A nanobody against a Meloidogyne LIM domain

An aromatic phenylalanine, lying in a loop just ahead of a pair of cysteines, marked this site on a LIM zinc-binding domain-containing protein from Meloidogyne. The binder was a nanobody of 122 residues, numbered sequentially like the target. All structures, and every gain, loss or tie in binding, were computed rather than measured.

Target sequence: MFPPPAKKTFCSICNNEVDTFDQKVALERHVVHKECFRCGICDVQLNQGSCSFDHILYRHYGPMWFCPAHKMLGSGEKFELLKAKYGEPKGLKQ

Starting nanobody: QVQLQESGGGLVQPGGSLTLSCAASGYTEDIYNVGWFRQAPGKENEGVAAIIWNIDRTTYADSVKGRFTISRDNAKDTVYLRMNSLKPEDTAIYYCASRLLYDEEDPNILYWGQGTQVTVSS

The two are predicted to dock like this:
């Protein structure tokens, strides 16, 4: 019988494998490639010590982090910018 | 829990096109992304393409970039993989898999479909 492969970690953003030698970030119970770790609004590269996670927006977008410029915004303001960028999220509930 | 069902695989000539479908059912409001993976004979799984469930944010493996397009029909809980300019090395079983919001065990767990065979041969 084909044995199961060694436990693989896949990036929460791109779904490609994160192997032992990849630069990666583990935050909020997600693992992402360093190069996939970008601001949800402006796409600048992030660093763990200078970003934020928004638990309210997580419901609509999944794991998403924000750069120093955008982390100062309230969830409503970030949501309006994300709607302008991506349109209305399909799963939005009343 | 969510259920995924792939369809659309088959035999196609090199240079041909094929579109795969991944229909999601169950608690689809808990999905945050869906990806396509493939496994060729004797090889390990590799990611092919991914899309965030609620928005048009996509990623692709370098080997398929420019040839494959992942999309979602907003009116249906279905993700598509449009494959153009197919090559023999694209021959594989193609799987869709999803990640769920708020997975109590591990948010990194992927929930897999059963797979659909794509064969690119003369």
């Amino acid at each position: 019988m084909f044995p199961p492969p060694a436990k693989k970690t896949f990036c929460s953003i791109c779904n490609n494998e994160v192997d032992t030698f990849d630069q990666k970030v583990a935050l909020e119970r997600h693992v992402v490639h360093k190069e996939c770790f970008r601001c949800g609004i402006c796409d600048v590269q992030l660093n763990q010590g200078s970003c934020s996670f928004d638990h309210i927006l997580y419901r609509h977008y999944g794991p998403m982090w924000f750069c120093p410029a955008h982390k100062m915004l309230g969830s409503g303001e970030k949501f309006e910018l994300l709607k302008a960028k991506y349109g209305e999220p399909k799963g939005l509930k009343q | 829990q969510v259920q995924l069902q792939e369809s659309g695989g088959g035999l196609v000539q090199p240079g041909g096109s094929l579109t795969l479908s991944c229909a999601a059912s169950g608690y689809t409001e808990d999905i945050y992304n869906v990806g396509w993976f493939r496994q060729a004979p004797g090889k390990e799984n590799e990611g092919v393409a991914a899309i965030i469930w609620n928005i048009d944010r996509t990623t692709y493996a370098d080997s398929v970039k420019g040839r494959f397009t992942i999309s979602r029909d907003n009116a249906k809980d279905t993700v598509y993989l449009r494959m153009n300019s197919l090559k023999p090395e694209d021959t594989a079983i193609y799987y869709c898999a999803s990640r769920l919001l708020y997975d109590e065990e591990d948010p990194n767990i992927l929930y897999w479909g059963q797979g659909t065979q794509v064969t690119v041969s003369s």

At the start, the nanobody's CDR3 lay against target F10 through S12, R29, H30, Y58 and R59. CDR1 reached target H30 and P63, and CDR2 met target Y61 and Y86. Each variant was built on the best design so far, the incumbent, and compared with it.

The I52N/N54S form of the binder was predicted to grip the target more tightly, and it became the incumbent. In CDR2, I52 had only grazed target Y61, whereas N52 hydrogen-bonded to its backbone. S54 kept the bond to the target H60 backbone, exchanged target G91 for K90 and packed against P89. Small polar side chains seemed to suit this exposed backbone, though neither substitution was tested alone.

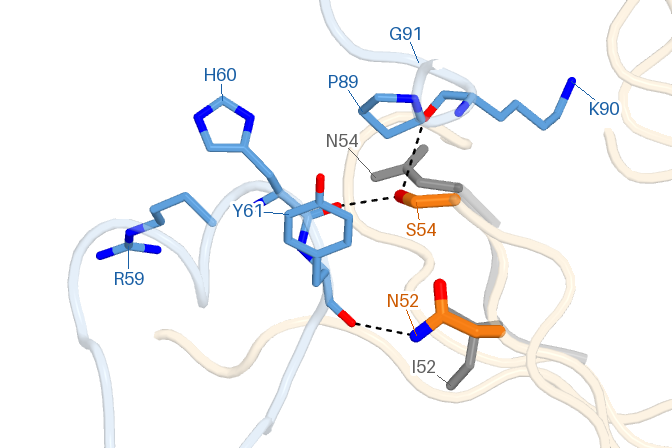
I52N/N54S near target H60, Y61, P89 and K90, with old side chains gray, new ones orange and target residues blue. In every panel, a dashed line is a polar contact in that particular model; some don't hold up in repeat predictions, and the text doesn't count them.

With A50W/L101W, the binder appeared in the model to bind less tightly, and the pair was dropped. W50 in CDR2 gained a bond to the target N15 backbone but lost alanine's packing on C14, while W101 in CDR3 met target Y58 and R59 as leucine had. The pose shifted and binder N33 and F37 lost target N15, suggesting too much bulk at one or both positions.

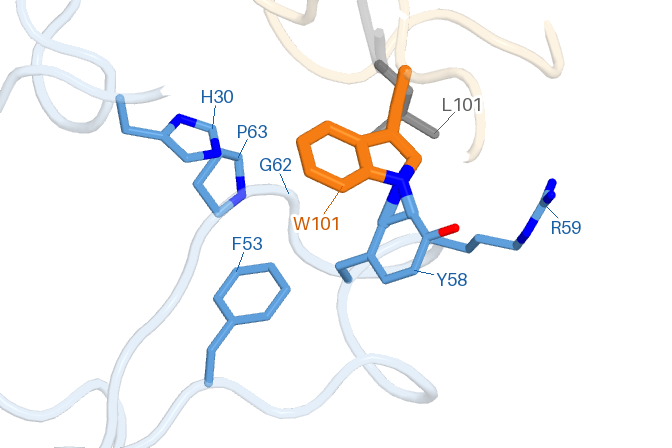
L101W beside target Y58 and R59.

The computed binding outlook for R99I was strongly negative, and the incumbent stayed. In CDR3, R99 had hydrogen-bonded to the backbone of target F10 and C11, and to S12 and N15. The variant could not be placed reliably on the target, plausibly because an isoleucine side chain can make none of those bonds.

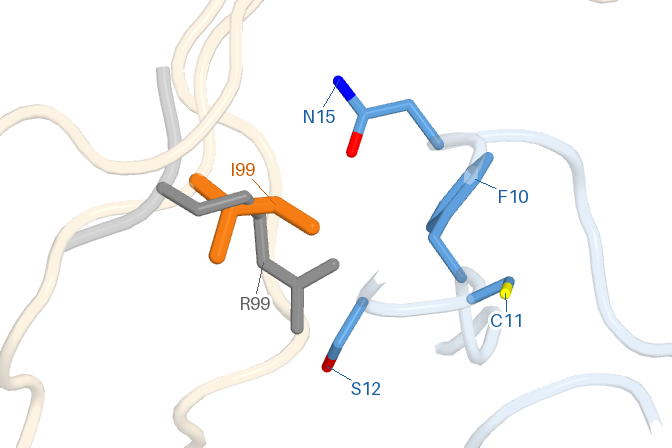
R99I among target F10, C11, S12 and N15.

In silico, Y102N left affinity about the same, and it was not adopted. Y102 in CDR3 had packed against target R29 and Y58, with a main-chain bond to Y58. N102 offered a main-chain bond to R29 instead, and binder S54 picked up target Y61. The ring appeared dispensable in this background.

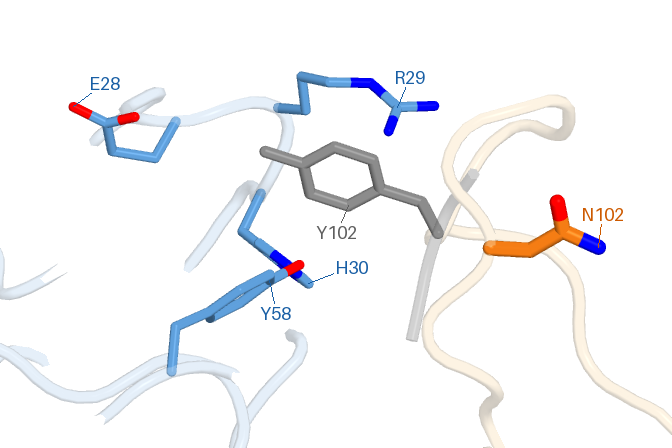
Y102N near target R29, H30 and Y58.

Once E105N was introduced, the binder was predicted to bind more tightly, and this variant became the incumbent. Both side chains at this CDR3 position merely brushed target R29, so the contacts did not explain the gain. Removing a charge from the acidic stretch spanning binder D103 to D106 may have helped the loop itself.

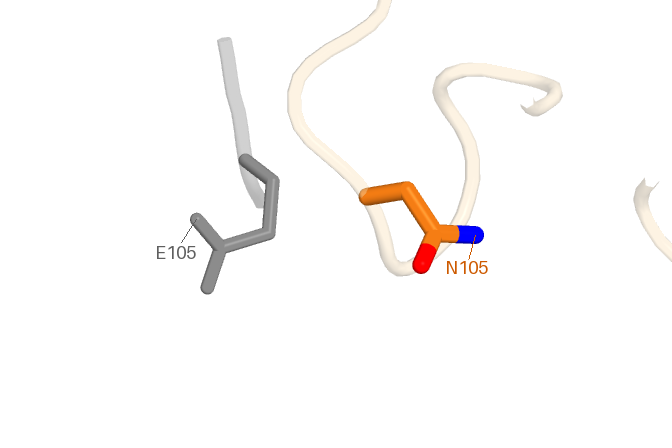
E105N, with no target residue near enough to be drawn.

If R99Q were made, binding would probably be improved, the calculation indicated, and it was carried forward. Q99 retained arginine's hydrogen bonds to target N15 and to the F10 and C11 backbone, and added packing against N15. Binder G35 also bonded to target N15, while binder N33 moved from target I13 and N15 to the S12 backbone. Unlike isoleucine, glutamine still supplied a hydrogen-bond donor, and its smaller size perhaps let the surfaces settle together.

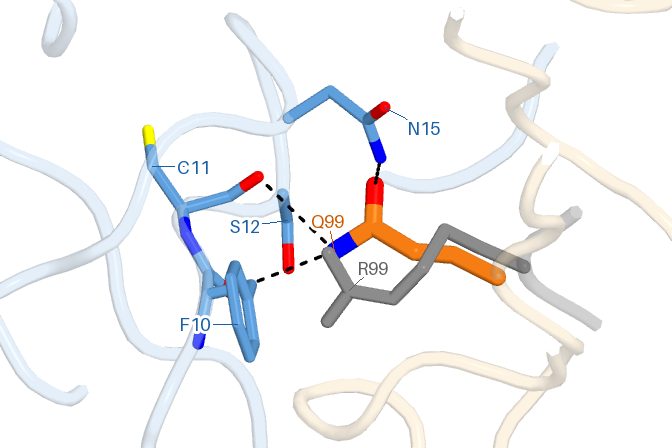
R99Q among target F10, C11, S12 and N15.

The Y32L form was predicted to hold the target less tightly and was set aside. Y32 in CDR1 had hydrogen-bonded to target S12 and rested against S12, H30, G62 and P63. Leucine kept only the packing on S12 and P63, and binder N52 lost its bond to target Y61. A ring with a polar tip apparently bridged these target segments better.

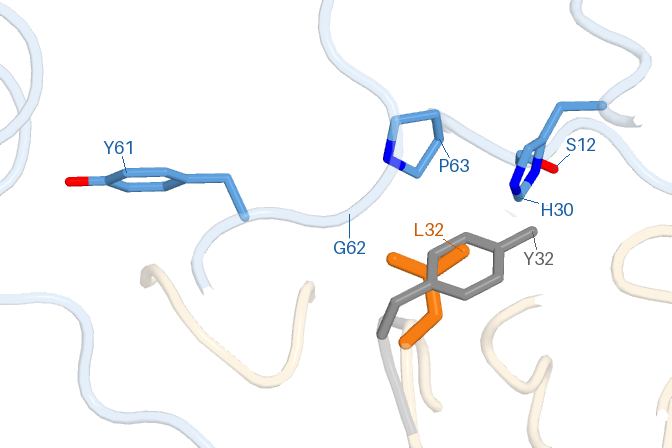
Y32L near target S12, H30, G62 and P63.

With N33S, modelled binding appeared weaker, so asparagine stayed. This CDR1 residue gave up its bond to the target S12 backbone for one to N15, and binder W53 and I55 lost target K90 and P89, respectively. A new salt bridge from binder D56 to target K90 did not compensate. Serine may have been too short to hold the original arrangement.

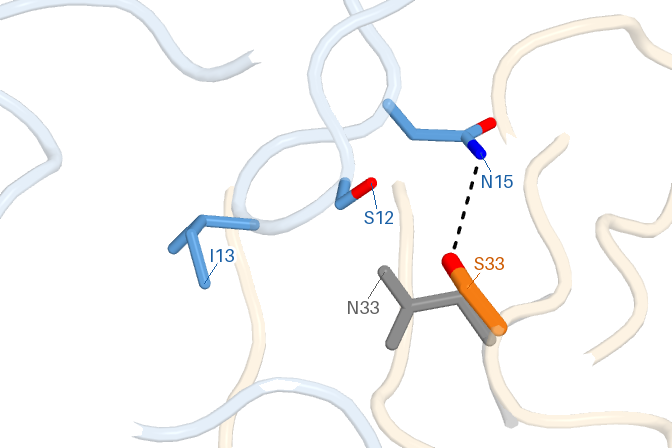
N33S beside target S12, I13 and N15.

For Y32F/I55V, the predicted outlook was negative, and neither substitution was kept. F32 preserved most of the ring packing but lost target G62 and, lacking a hydroxyl, the bond to S12. V55 in CDR2 still touched target Y61 and Y86 but no longer P89. Both ends had been trimmed, and this variant could not apportion the loss.

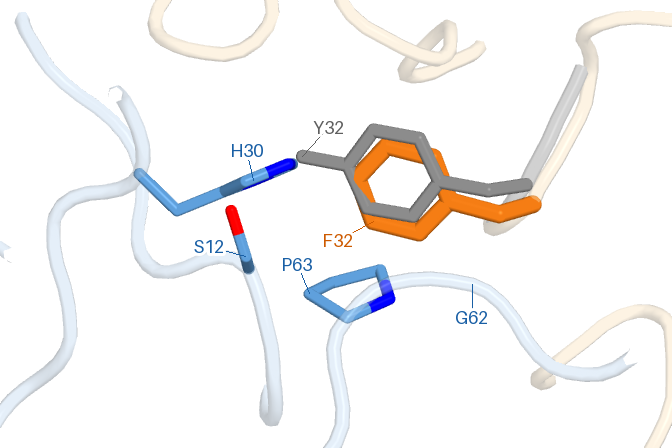
Y32F near target S12, H30, G62 and P63.

In silico, I55V/D106E lowered affinity sharply and was rejected. V55 again fell short of target P89. E106 in CDR3 kept aspartate's salt bridge to target K7, yet binder G35, R57 and T59 lost contacts along target I13 to N15. Preserving the charge pair was evidently not enough to preserve the surrounding fit.

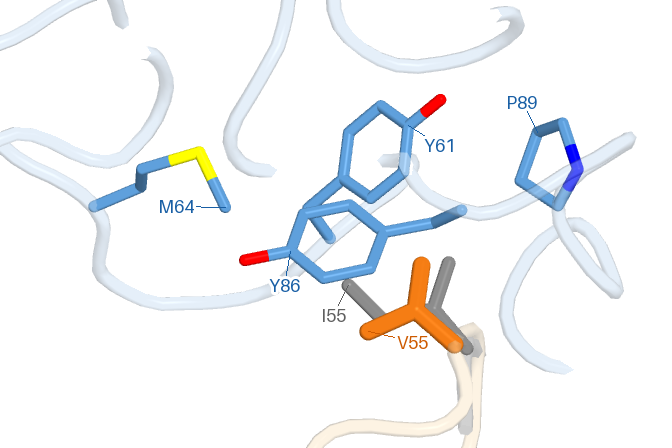
I55V near target Y61, Y86 and P89.

Once E29Y was in place, the binder was expected to bind more loosely, and the incumbent stood. E29 in CDR1 had by then only skimmed target K93, whereas Y29 packed against it and formed a main-chain bond. However, binder W53 and D77 lost their packing and salt bridge with target K90. The new peripheral contact may have come at the expense of a more useful one.

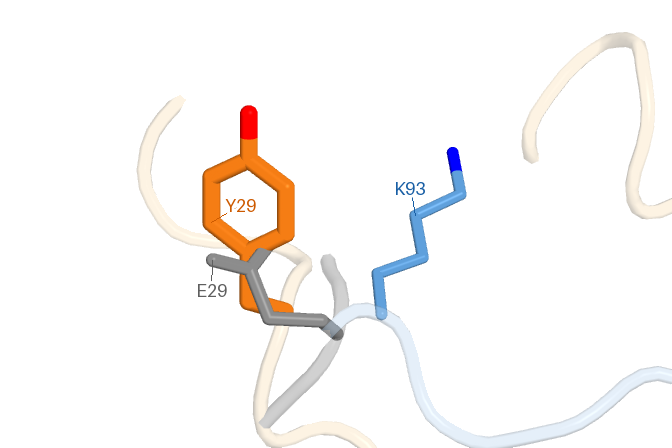
E29Y beside target K93.

If D106L were made, binding would probably be severely compromised, according to the prediction, so it was discarded. Leucine could not replace the salt bridge to target K7 and found no stable partner. Binder Y32 also lost target S12 and H30, suggesting that the aspartate helped position more than its own loop.

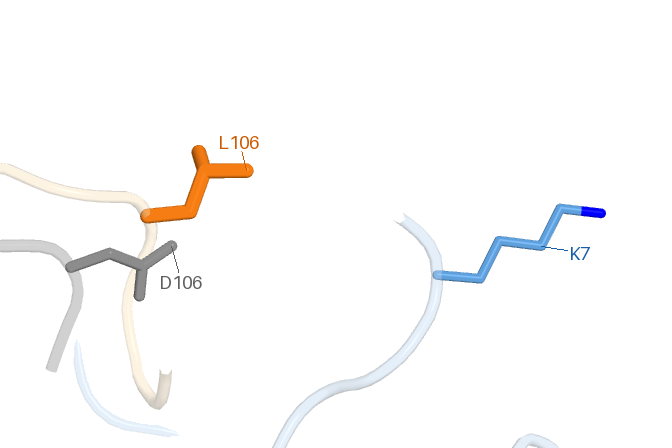
D106L near target K7.

The N33G/L101E form was predicted to grip far less tightly and was not kept. It removed the side chain that bonded to the target S12 backbone and put a charge where leucine had packed against target Y58. No dependable pose emerged, and either substitution could have been responsible.

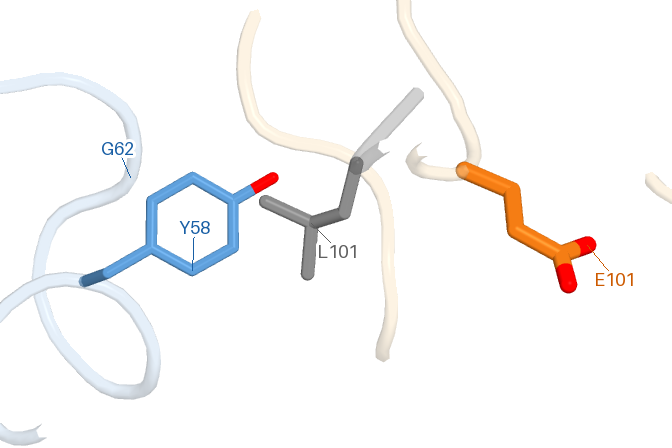
L101E near target Y58 and G62.

With N33F/Y102L, computed binding appeared much weaker, and the incumbent remained. Phenylalanine put a large nonpolar ring in place of the amide facing target S12, and leucine replaced the ring lying on target R29, H30 and Y58. The complex could not be modelled with confidence. The earlier tolerance of Y102N cast suspicion on position 33, without isolating it.

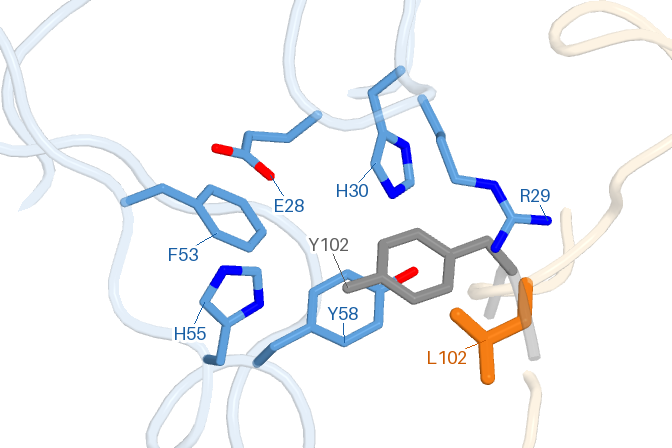
Y102L laid onto the earlier design's pose, near target R29, H30 and Y58.

The predicted outlook for I55V alone was negative, and isoleucine stayed. Valine here still touched target Y61, Y86 and P89, but binder Y32, R57 and Y102 lost packing elsewhere, hinting at a looser fit. This substitution could thus account for the decline of Y32F/I55V, while the steeper fall of I55V/D106E suggested an added cost from the longer glutamate.

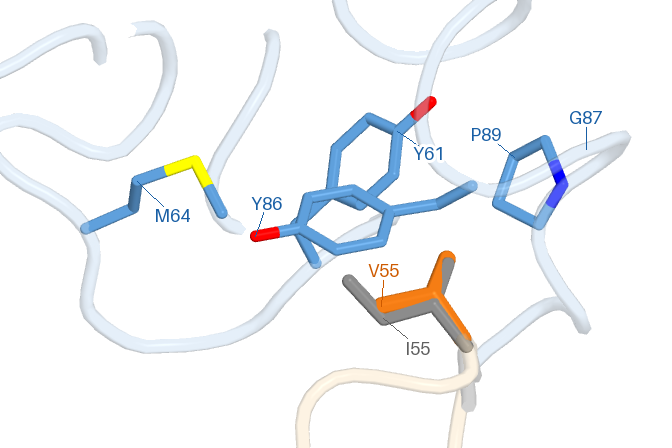
I55V among target Y61, M64, Y86 and P89.

In silico, N33G by itself reduced affinity drastically and was dropped. The bond to the target S12 backbone had no side chain left to make it, and no credible pose was found. Glycine may also have loosened CDR1. This was enough to explain the N33G/L101E result, leaving the effect of L101E unknown.

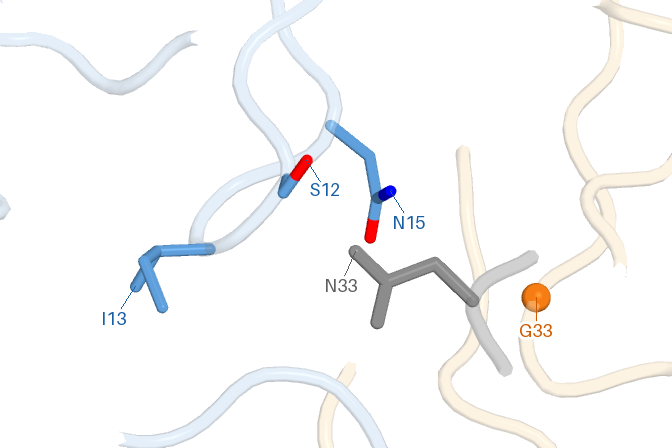
N33G beside target S12, I13 and N15.

Once N108H was introduced, predicted binding was looser, so it was not retained. N108 in CDR3 had hydrogen-bonded to target S12 and to the backbone of F10 and V31. Histidine kept only packing against target T9 and V31, and binder Q99 lost its bond to target F10. The ring probably could not reproduce the compact amide's geometry.

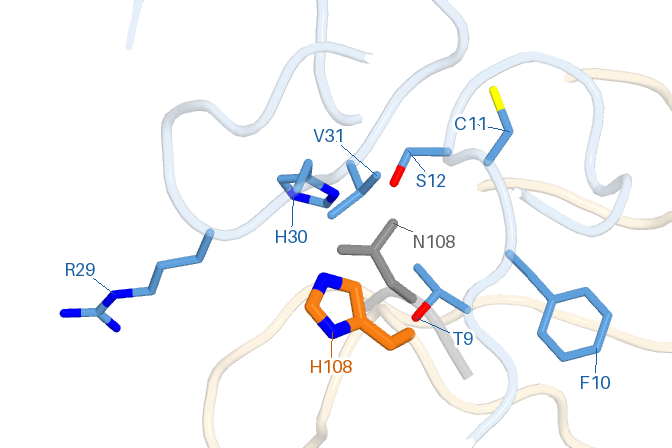
N108H among target T9, F10, S12, H30 and V31.

If Q99D/Y102H were made, the model indicated, binding would probably be badly impaired, and the pair was rejected. No trustworthy pose was obtained. Aspartate is shorter than glutamine and cannot donate hydrogen bonds to the target F10 and C11 backbone, which made it the likelier cause, although histidine's effect at target R29, H30 and Y58 was not separated.

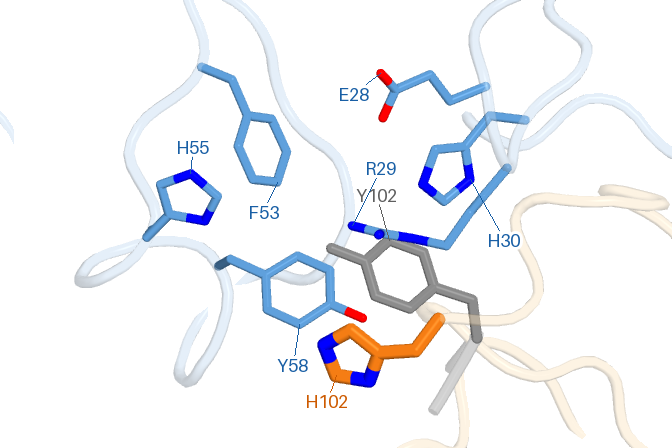
Y102H near target R29, H30 and Y58.

The I109Y form was predicted to hold the target much less tightly and was not adopted. I109 in CDR3 had only grazed target K7, K8 and F10, and tyrosine only grazed N15. The pose nevertheless shifted, with binder Y102 losing target R29 and binder R57 losing target I13. Isoleucine may have been supporting the shape of the loop.

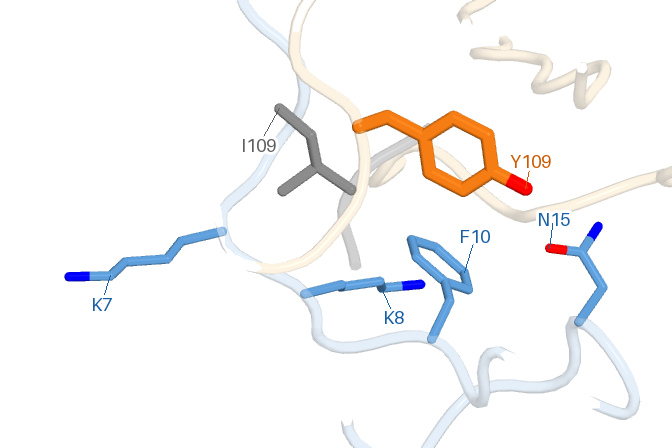
I109Y near target K7, K8, F10 and N15.

The best design overall carried I52N/N54S/R99Q/E105N. It was predicted to bind far better than the starting nanobody, with moderate confidence in the modelled interface.

Final nanobody: QVQLQESGGGLVQPGGSLTLSCAASGYTEDIYNVGWFRQAPGKENEGVAAINWSIDRTTYADSVKGRFTISRDNAKDTVYLRMNSLKPEDTAIYYCASQLLYDENDPNILYWGQGTQVTVSS

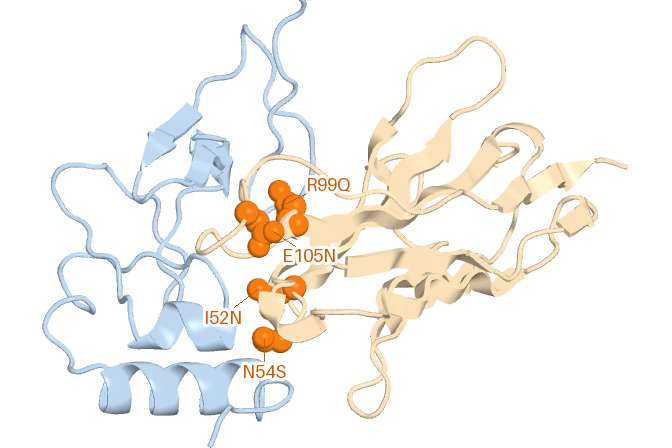
The whole final complex, with the target pale blue, the binder pale orange and side chains that differ from the start as orange spheres.

The predictions favored a binder that met the target loop from F10 to N15 with well-fitted hydrogen bonds: amides at binder positions 33, 99 and 108, with arginine a weaker option at 99. They also favored tyrosine at 32 across target S12, H30 and P63, isoleucine at 55 against target Y61, Y86 and P89, and aspartate at 106 facing target K7. The small polar pair at 52 and 54 suited the backbone around target H60, Y61 and K90. Neutral asparagine was preferred to glutamate at 105, and 102 tolerated asparagine.

The predictions argued against removing hydrogen-bond donors at 33 or 99, shrinking 32 or 55, replacing the aspartate at 106, and adding rings at 29, 108, 109, or 50 and 101 together. A new or preserved local contact was of little use when the rest of the modelled interface slipped.